This site on a cupin from Actinomycetes posed a mixed chemical problem. A binder had to cover aromatic, aliphatic and proline side chains while also accommodating exposed backbone, a glycine loop, and an arginine flanked by acidic residues.

Target sequence: MSTVTRADAPVFERDGTTIHSLAVPSRGSKELAVWSLEFAPGARSPEHSVDREEVFVVQAGRLLVTIDGVEHAAGPGDALIVPVDTMFWLANGSDTAAAQATVCTSAGIQGTLGGTVISPPWAQ

Starting minibinder, 82 residues: MSEELEKLHEKLGKEVYDEMLKEYEKKKGKLSPKSRKMAVLVHGWLAVELMEKARNVTDPKLIRKLHREVMKEVLKEVERKQ

Predicted structure:
């Protein structure tokens, strides 16, 4: 059993998106990968898919997930489930407040962006 | 994006990566194995992101310049985590 601290977490920051790696293999997890995700107002992710199920548990603000042109919204305490091999993108649903979520998935998850498979660095 | 353009990005991206990593290590010292692994992962992510954003850019000089900006971000991330 071990504690991982947010203060020492790897941080990835780009285009209004901030990710802290929390419980990931490089920090000692075996089966799961968990990170925090913050979107500034107006921020969105690129459209991509993942080869493992991802769950987004919203901690603050309003998170949107768009799948096949259909938007799904979640607020604090809600969870969004993205199935494997499903094209989606995330967005902050607010123009004024940050959205924050905890992301839970399987260790070894890979994404596909623009037809190319990527190992997300924050999940390693 | 055309297959030809994708191959050009891959070629120029690798050239820039190798050049800038060599320059960095000459001035700042060799990266640890852990930092090198991080550089590879971050570069892979950002290079794919660049290819999507720059799908309409065909000028090799501009493509190379954009890959230099990617590599600046890669090295910044590696330094932050050391």
């Amino acid at each position: 059993m071990s504690t991982v601290t947010r203060a020492d977490a790897p941080v990835f920051e780009r285009d209004g998106t901030t990710i802290h790696s929390l419980a990931v293999p490089s920090r000692g997890s075996k089966e799961l990968a968990v990170w925090s995700l913050e979107f500034a107002p107006g921020a969105r992710s690129p459209e991509h898919s993942v080869d493992r199920e991802e769950v987004f548990v919203v901690q603050a603000g309003r998170l949107l997930v768009t799948i096949d042109g259909v938007e799904h919204a979640a607020g604090p305490g809600d969870a969004l489930i993205v199935p494997v091999d499903t094209m989606f993108w995330l967005a902050n649903g607010s123009d004024t407040a940050a959205a924050q979520a905890t992301v839970c998935t399987s260790a070894g998850i890979q994404g596909t962006l623009g037809g190319t498979v990527i190992s997300p660095p924050w999940a390693q | 994006m055309s297959e030809e353009l994708e191959k050009l990005h891959e070629k120029l991206g690798k050239e820039v990566y190798d050049e800038m990593l060599k320059e960095y290590e000459k001035k700042k010292g060799k990266l640890s194995p852990k930092s090198r692994k991080m550089a590879v992962l971050v570069h892979g992510w950002l290079a794919v992101e660049l290819m999507e954003k720059a799908r309409n850019v065909t000028d090799p000089k501009l493509i190379r310049k954009l890959h230099r900006e990617v590599m600046k971000e890669v090295l910044k991330e590696v330094e932050r985590k050391q």

Every verdict on binding came from a prediction, and the structures too were computed rather than measured. The binder initially met the target through helix 2 and the end of helix 3. Each candidate was built on the best design so far, the incumbent, and compared with it.

## Candidate 1: Glu52Ile

Binder Glu52, on helix 2, rested against target Gly114. I'd call Glu52Ile a loser for predicted binding. No reliable pose emerged, but a branched hydrocarbon may have suited the loop's polar backbone less well than an acid did.

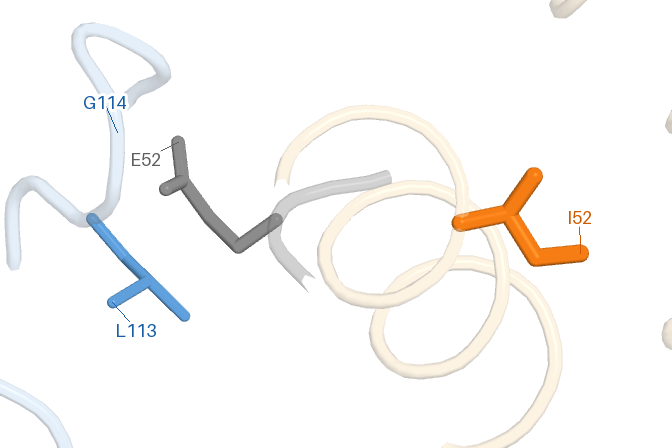
Glu52Ile overlaid on the earlier pose, with the old side chain gray, the new one orange, and target Leu113 and Gly114 blue. Only one of the repeated predictions is pictured each time, with dashes for its possible hydrogen bonds; some don't hold up in repeat predictions, and the text doesn't count them.

## Candidate 2: Glu49Tyr

Glu49, on binder helix 2, lay against target Arg14 and formed a salt bridge with it, close to the like charge of target Asp15. I'd flag Glu49Tyr for a predicted affinity loss. The variant could not be placed with confidence. Losing the arginine's charge partner probably cost more than relieving the repulsion gained.

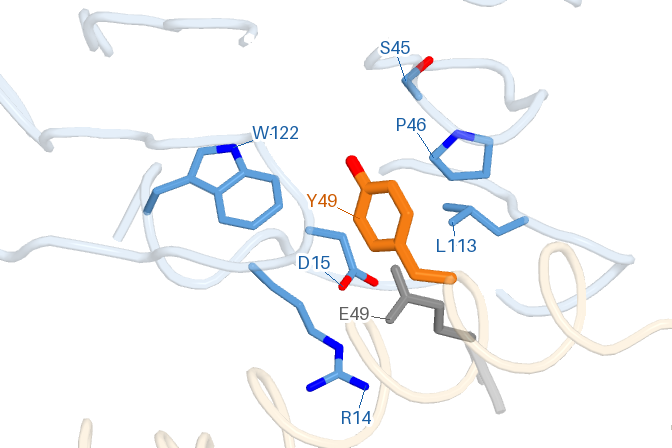
Glu49Tyr near target Arg14, Asp15 and Leu113.

## Candidate 3: Trp45Leu

Binder Trp45, in helix 2, touched target Arg14, Pro121 and Trp122. With Trp45Leu, modelled affinity was lower than the incumbent's. Its binding geometry was uncertain, though leucine likely lacked the breadth to span what the indole ring had covered.

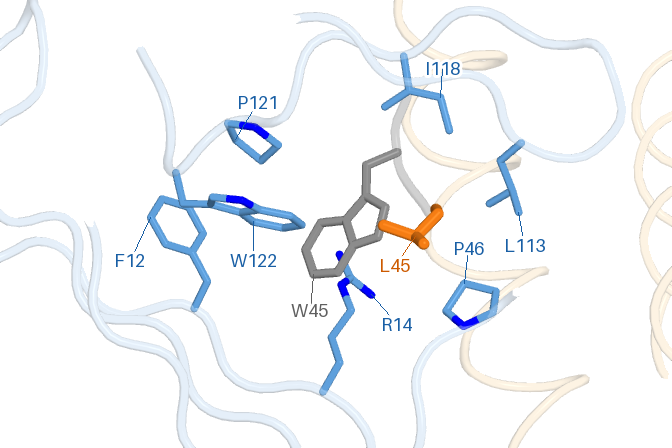
Trp45Leu among target Phe12, Arg14, Pro121 and Trp122.

## Candidate 4: Lys81Asn

At the end of binder helix 3, Lys81 contacted target Pro10 and Phe12 and hydrogen-bonded to the backbone of Val11. With Lys81Asn included, the binder was expected to outbind the incumbent, and the substitution was carried forward.

Asn81 gave up Phe12 but kept Pro10 and the hydrogen bond, while binder Arg80 gained packing against target Val11. A shorter, less flexible side chain may have made that bond at a lower entropic cost.

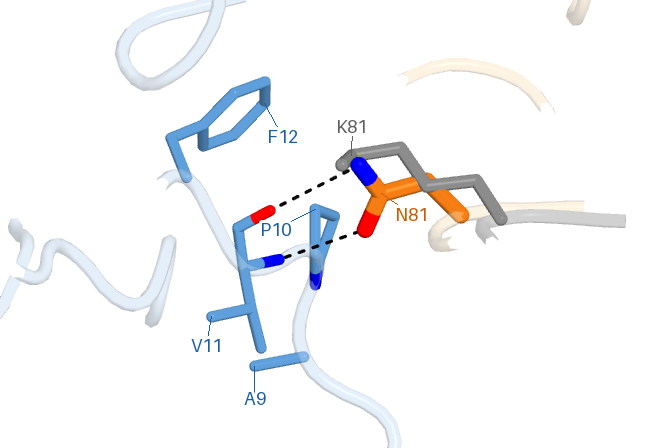
Lys81Asn beside target Pro10, Val11 and Phe12.

## Candidate 5: Arg80Asn

In the new incumbent, Arg80 on helix 3 leaned on target Val11 and formed a salt bridge with Glu13. Arg80Asn left a weaker predicted binder. Asn80 held no lasting target contact, presumably because it had neither the reach nor the charge of arginine.

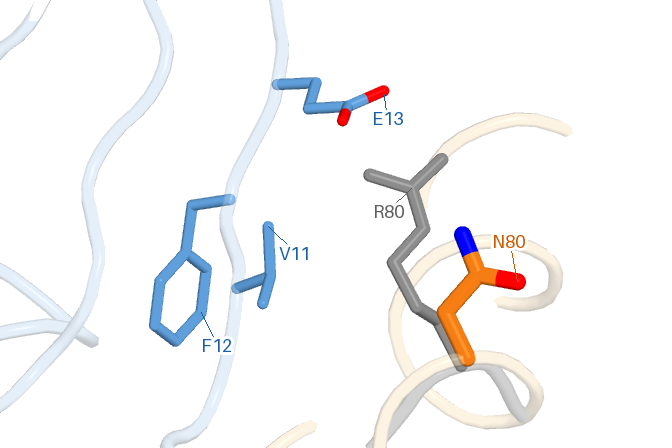
Arg80Asn beside target Val11, Phe12 and Glu13.

## Candidate 6: Val48Leu

Val48, on binder helix 2, sat against target Leu113, Thr116 and Ile118. I'd call Val48Leu a heavy loser for predicted binding. There was no dependable pose to inspect. My inference was that space was tight, so even one extra carbon could hold the helix off the target's strands.

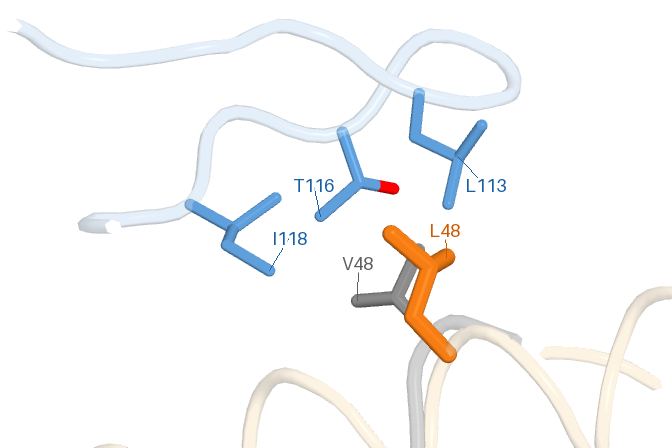
Val48Leu facing target Leu113, Thr116 and Ile118.

## Candidate 7: Asn81Met

Binder Asn81 touched target Pro10 and hydrogen-bonded to the Val11 backbone. Asn81Met drew a flag for a computed loss of affinity. Met81 made no steady contact, and binder Arg80 traded its packing on Val11 for a backbone hydrogen bond. Position 81 seemed to prefer a side chain able to donate a hydrogen bond, as lysine and asparagine both can.

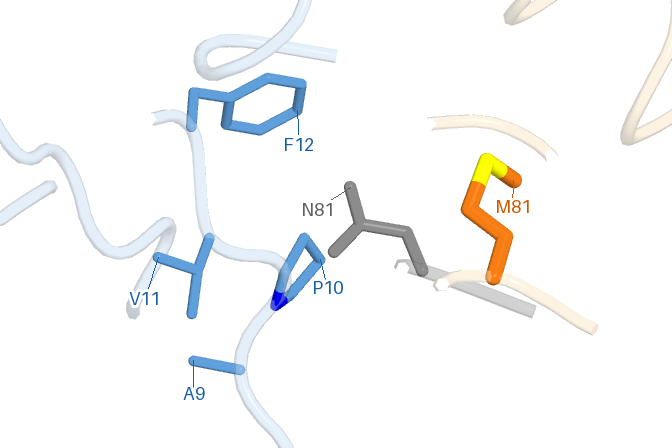
Asn81Met near target Pro10, Val11 and Phe12.

## Candidate 8: Trp45Tyr

This substitution put a different aromatic in place of the binder tryptophan that covered target Arg14, Pro121 and Trp122. Predicted affinity came out far below the incumbent's. No trustworthy pose was found. Aromatic character alone was apparently insufficient, perhaps because a single ring tipped with a hydroxyl could not reproduce the indole's shape.

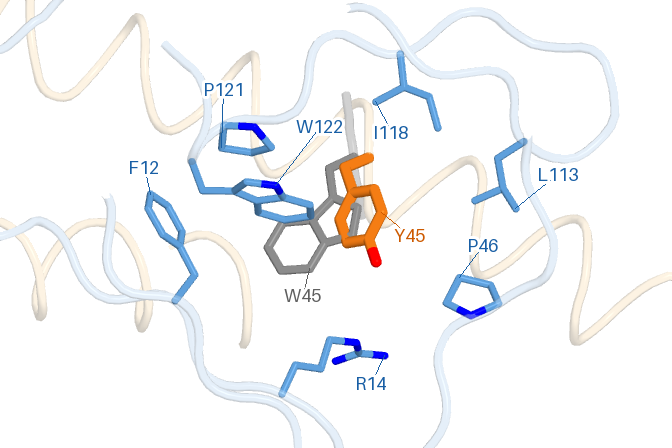
Trp45Tyr among target Phe12, Arg14, Pro121 and Trp122.

## Candidate 9: Glu49Leu

Binder Glu49 still paired with target Arg14, with Asp15 nearby. Carrying Glu49Leu, the binder was expected to underperform the incumbent by a wide margin, and its placement was unresolved. Like tyrosine, leucine offered the arginine no negative charge, which pointed to the salt bridge as the likely loss.

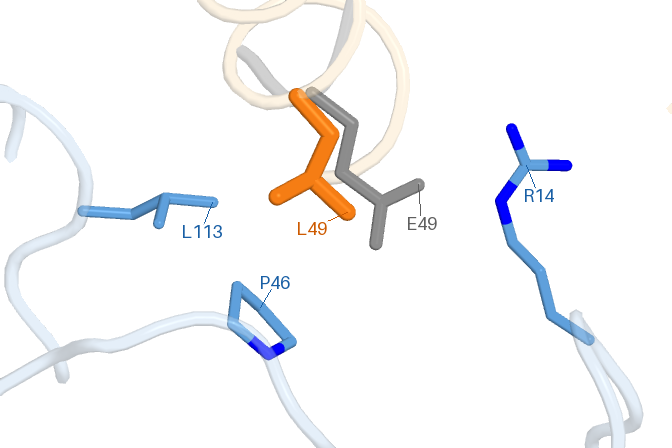
Glu49Leu overlaid on the earlier pose, with target Arg14, Pro46 and Leu113.

## Candidate 10: Leu41Lys

Leu41, on binder helix 2, lay against target Pro121 and Gln124. Leu41Lys left the binder weaker in the prediction. Lys41 still touched Gln124 and added a hydrogen bond to it, but lost Pro121. That bond, competing with water, probably did not repay the lost nonpolar contact with the proline ring.

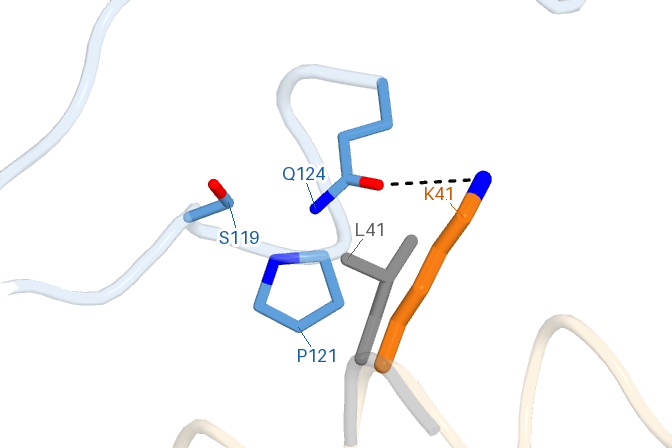
Leu41Lys beside target Ser119, Pro121 and Gln124.

## Candidate 11: Leu41Phe + Glu49Phe + Arg80Lys

Three binder residues changed together: Leu41, which touched target Pro121 and Gln124; Glu49, the partner of target Arg14; and Arg80, which engaged target Val11 and Glu13. I'd call the combination a big loser for modelled binding. It gave no reliable pose. Removing the acid at 49 was a plausible contributor, given the single substitutions there, but the three effects could not be separated.

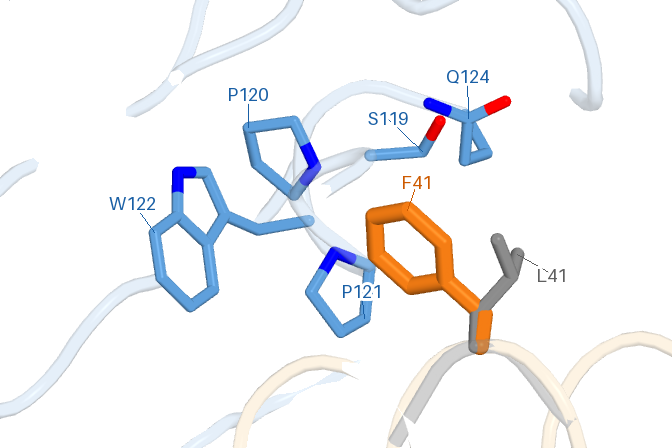
Leu41Phe overlaid on the earlier pose, near target Pro121, Trp122 and Gln124.

## Candidate 12: Trp45Met

Here a flexible side chain replaced the binder's indole against target Arg14, Pro121 and Trp122. I'd flag Trp45Met for a predicted drop in affinity.

Met45 kept Pro121 and Trp122 and reached target Ile118, but let go of Arg14. Binder Glu49 picked up target Leu113 and was no longer close to Asp15, while binder Lys53 lost its salt bridge to that aspartate. Methionine seemed to serve the hydrophobic side of the patch without covering the arginine as a broad ring could.

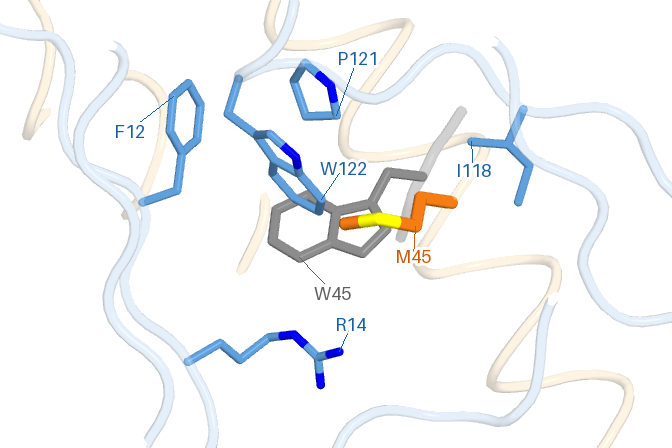
Trp45Met among target Arg14, Ile118, Pro121 and Trp122.

## Candidate 13: Val48Ala

Binder Val48 contacted target Leu113, Thr116 and Ile118. With Val48Ala, computed affinity was higher, and this candidate became the incumbent.

Ala48 touched only Thr116. Target Asp15 also lost both its unfavorable proximity to binder Glu49 and its salt bridge with binder Lys53. The contacts alone did not explain the gain, but alongside the leucine result it suggested that less bulk let the helix sit more comfortably.

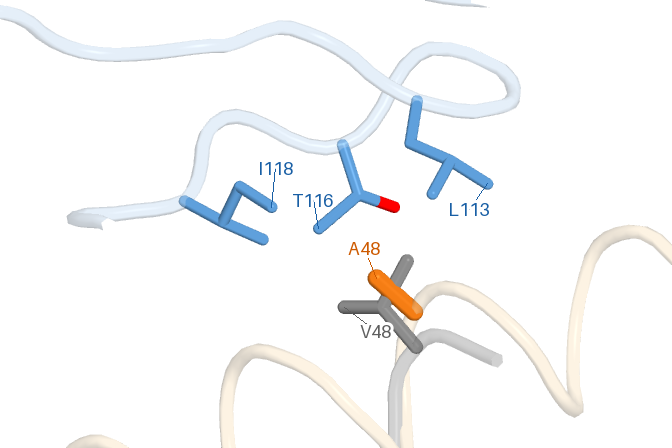
Val48Ala facing target Leu113, Thr116 and Ile118.

## Candidate 14: Glu6Arg

Glu6, on binder helix 1, had no persistent contact with the target. With Glu6Arg in place, the binder was predicted to outbind the incumbent, so the substitution stayed.

Arg6 hydrogen-bonded to target Thr116 and the backbone of Gly114. Binder Trp45 gained target Phe12, and target Asp15 was again near binder Glu49 and paired with Lys53. Arginine's length and donor groups likely helped by bringing helix 1 into the interface.

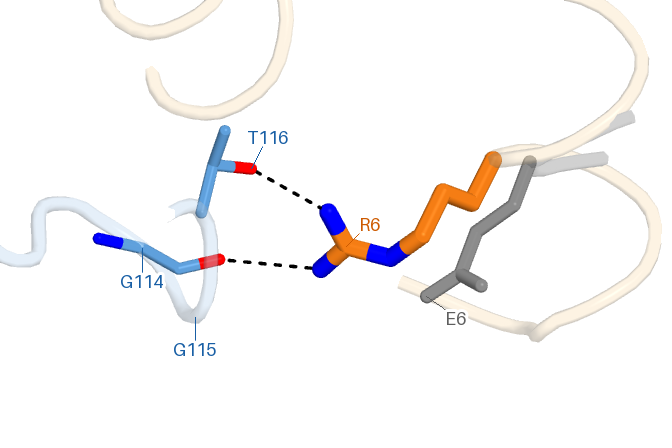
Glu6Arg beside target Gly114, Gly115 and Thr116.

## Candidate 15: Ala48Ser + Glu73Asp + Arg80Ile

Binder Ala48 rested on target Thr116. On helix 3, Glu73 only grazed target Arg14, while Arg80 lay against target Val11 and Glu13, forming a salt bridge with the latter. Together these substitutions left a weaker binder in the model.

Ser48 touched target Leu113 instead, and binder Glu52 lost its contact with that leucine. Asp73 gained a salt bridge to Arg14, but Ile80 merely brushed Val11 and Glu13. Losing Arg80 may have hurt, as it did with asparagine, though this candidate isolated none of the changes.

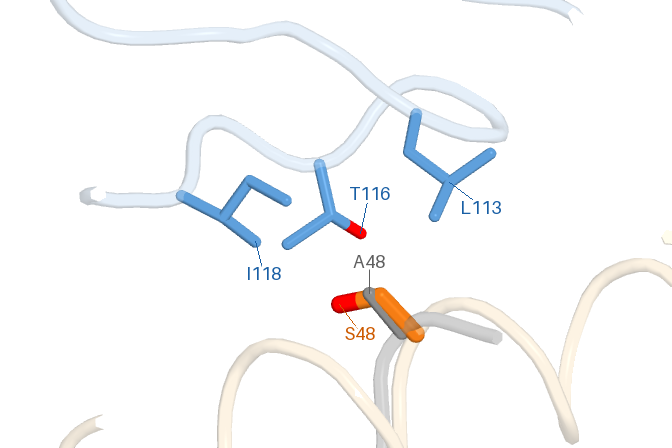
Ala48Ser near target Leu113, Thr116 and Ile118.

## Candidate 16: Glu49Asp

This substitution shortened the binder acid that paired with target Arg14 near Asp15. I'd call Glu49Asp neutral for predicted binding, and the incumbent kept its glutamate. Asp49 preserved both the salt bridge and the like-charge neighbor, suggesting that charge mattered more here than length.

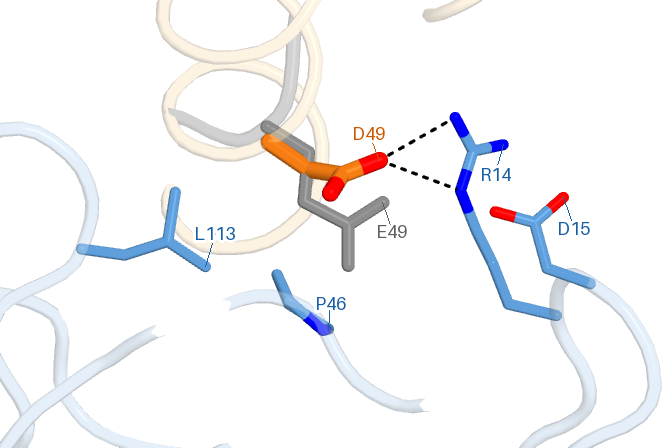
Glu49Asp beside target Arg14 and Asp15.

## Candidate 17: Met51Phe

Met51, on binder helix 2, leaned against target Thr116. The flag on Met51Phe was a modelled affinity loss. Phe51 found no steady contact, perhaps because a rigid ring could not bend toward the threonine as methionine had.

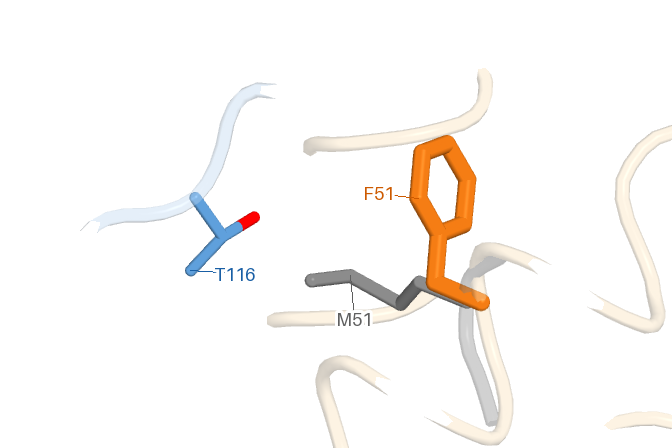
Met51Phe near target Thr116.

## Candidate 18: Glu52Asp + Lys65Ala + Glu77Gln

Binder Glu52 now rested on target Leu113. On helix 3, Lys65 had no stable target contact, and Glu77 touched target Phe12 and hydrogen-bonded to the Glu13 backbone. Predicted affinity for the combination exceeded the incumbent's, and all three substitutions were carried forward.

Asp52 contacted both Leu113 and Gly114, Ala65 remained unengaged, and Gln77 kept the backbone bond while losing Phe12. The shorter acid may have fitted the loop better, or the amide may have eased repulsion near target Glu13. No single substitution could be credited.

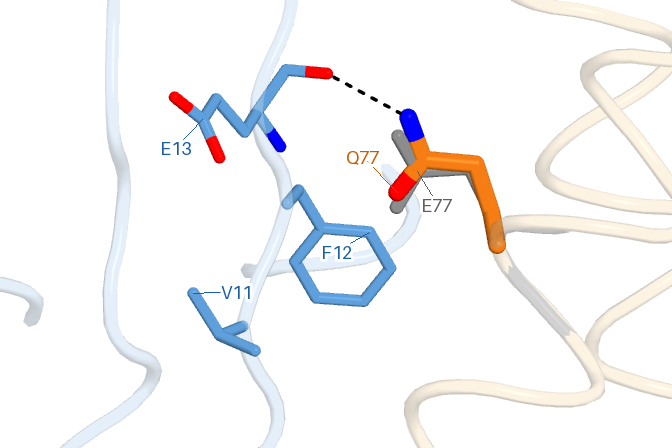
Glu77Gln beside target Val11, Phe12 and Glu13.

## Candidate 19: Asp52Leu

Binder Asp52 lay against target Leu113 and Gly114. With Asp52Leu included, the binder was expected to fall far short of the incumbent. No convincing pose emerged. As with isoleucine, a hydrophobic side chain seemed poorly suited to the edge of the glycine loop, despite the neighboring target leucine.

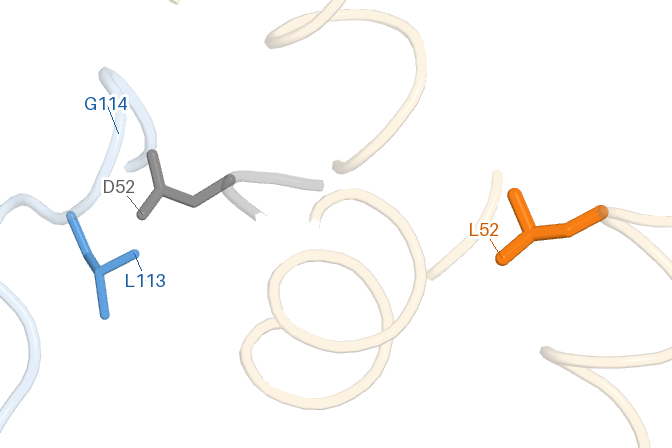
Asp52Leu overlaid on the earlier pose, with target Leu113 and Gly114.

## The best design and what the predictions favored

Candidate 18 ranked best overall, far above the start in predicted binding and with a confidently modelled interface. It carried Glu6Arg + Val48Ala + Glu52Asp + Lys65Ala + Glu77Gln + Lys81Asn.

Final sequence: MSEELRKLHEKLGKEVYDEMLKEYEKKKGKLSPKSRKMAVLVHGWLAAELMDKARNVTDPKLIRALHREVMKEVLKQVERNQ

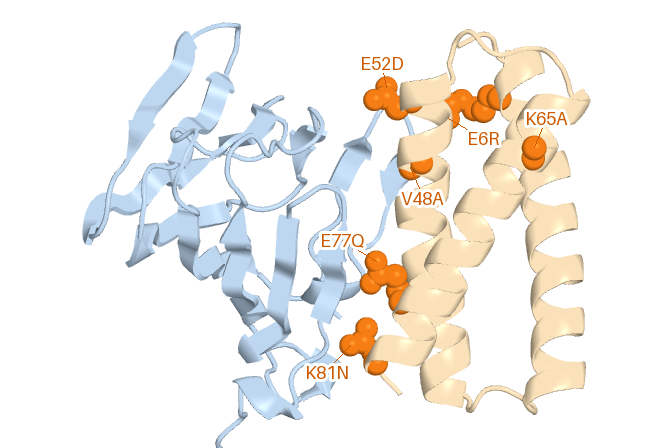
The final complex, with the target pale blue, the binder pale orange, and side chains that differ from the start as orange spheres.

Binder helix 2 carried most of the interface. There the predictions favored tryptophan at 45, across target Phe12, Arg14, Pro121 and Trp122, and an acid of either length at 49 to pair with Arg14. They also preferred leucine at 41 against target Pro121, a small alanine at 48 and a flexible methionine at 51 against target Thr116, and an acid at 52 beside the glycine loop.

On the flanking helices, they favored polar side chains that could meet the target's backbone or charges: binder Arg6 for target Gly114 and Thr116, Arg80 for target Glu13, and Asn81 for the target's Val11 backbone. Binder Gln77 fitted that pattern too, but was never tested alone.

The changes to avoid, by these predictions, were a smaller substitute for the tryptophan, extra bulk at 48, hydrophobic replacements at 49, 52 or 81, lysine at 41, phenylalanine at 51, and a short neutral side chain at 80.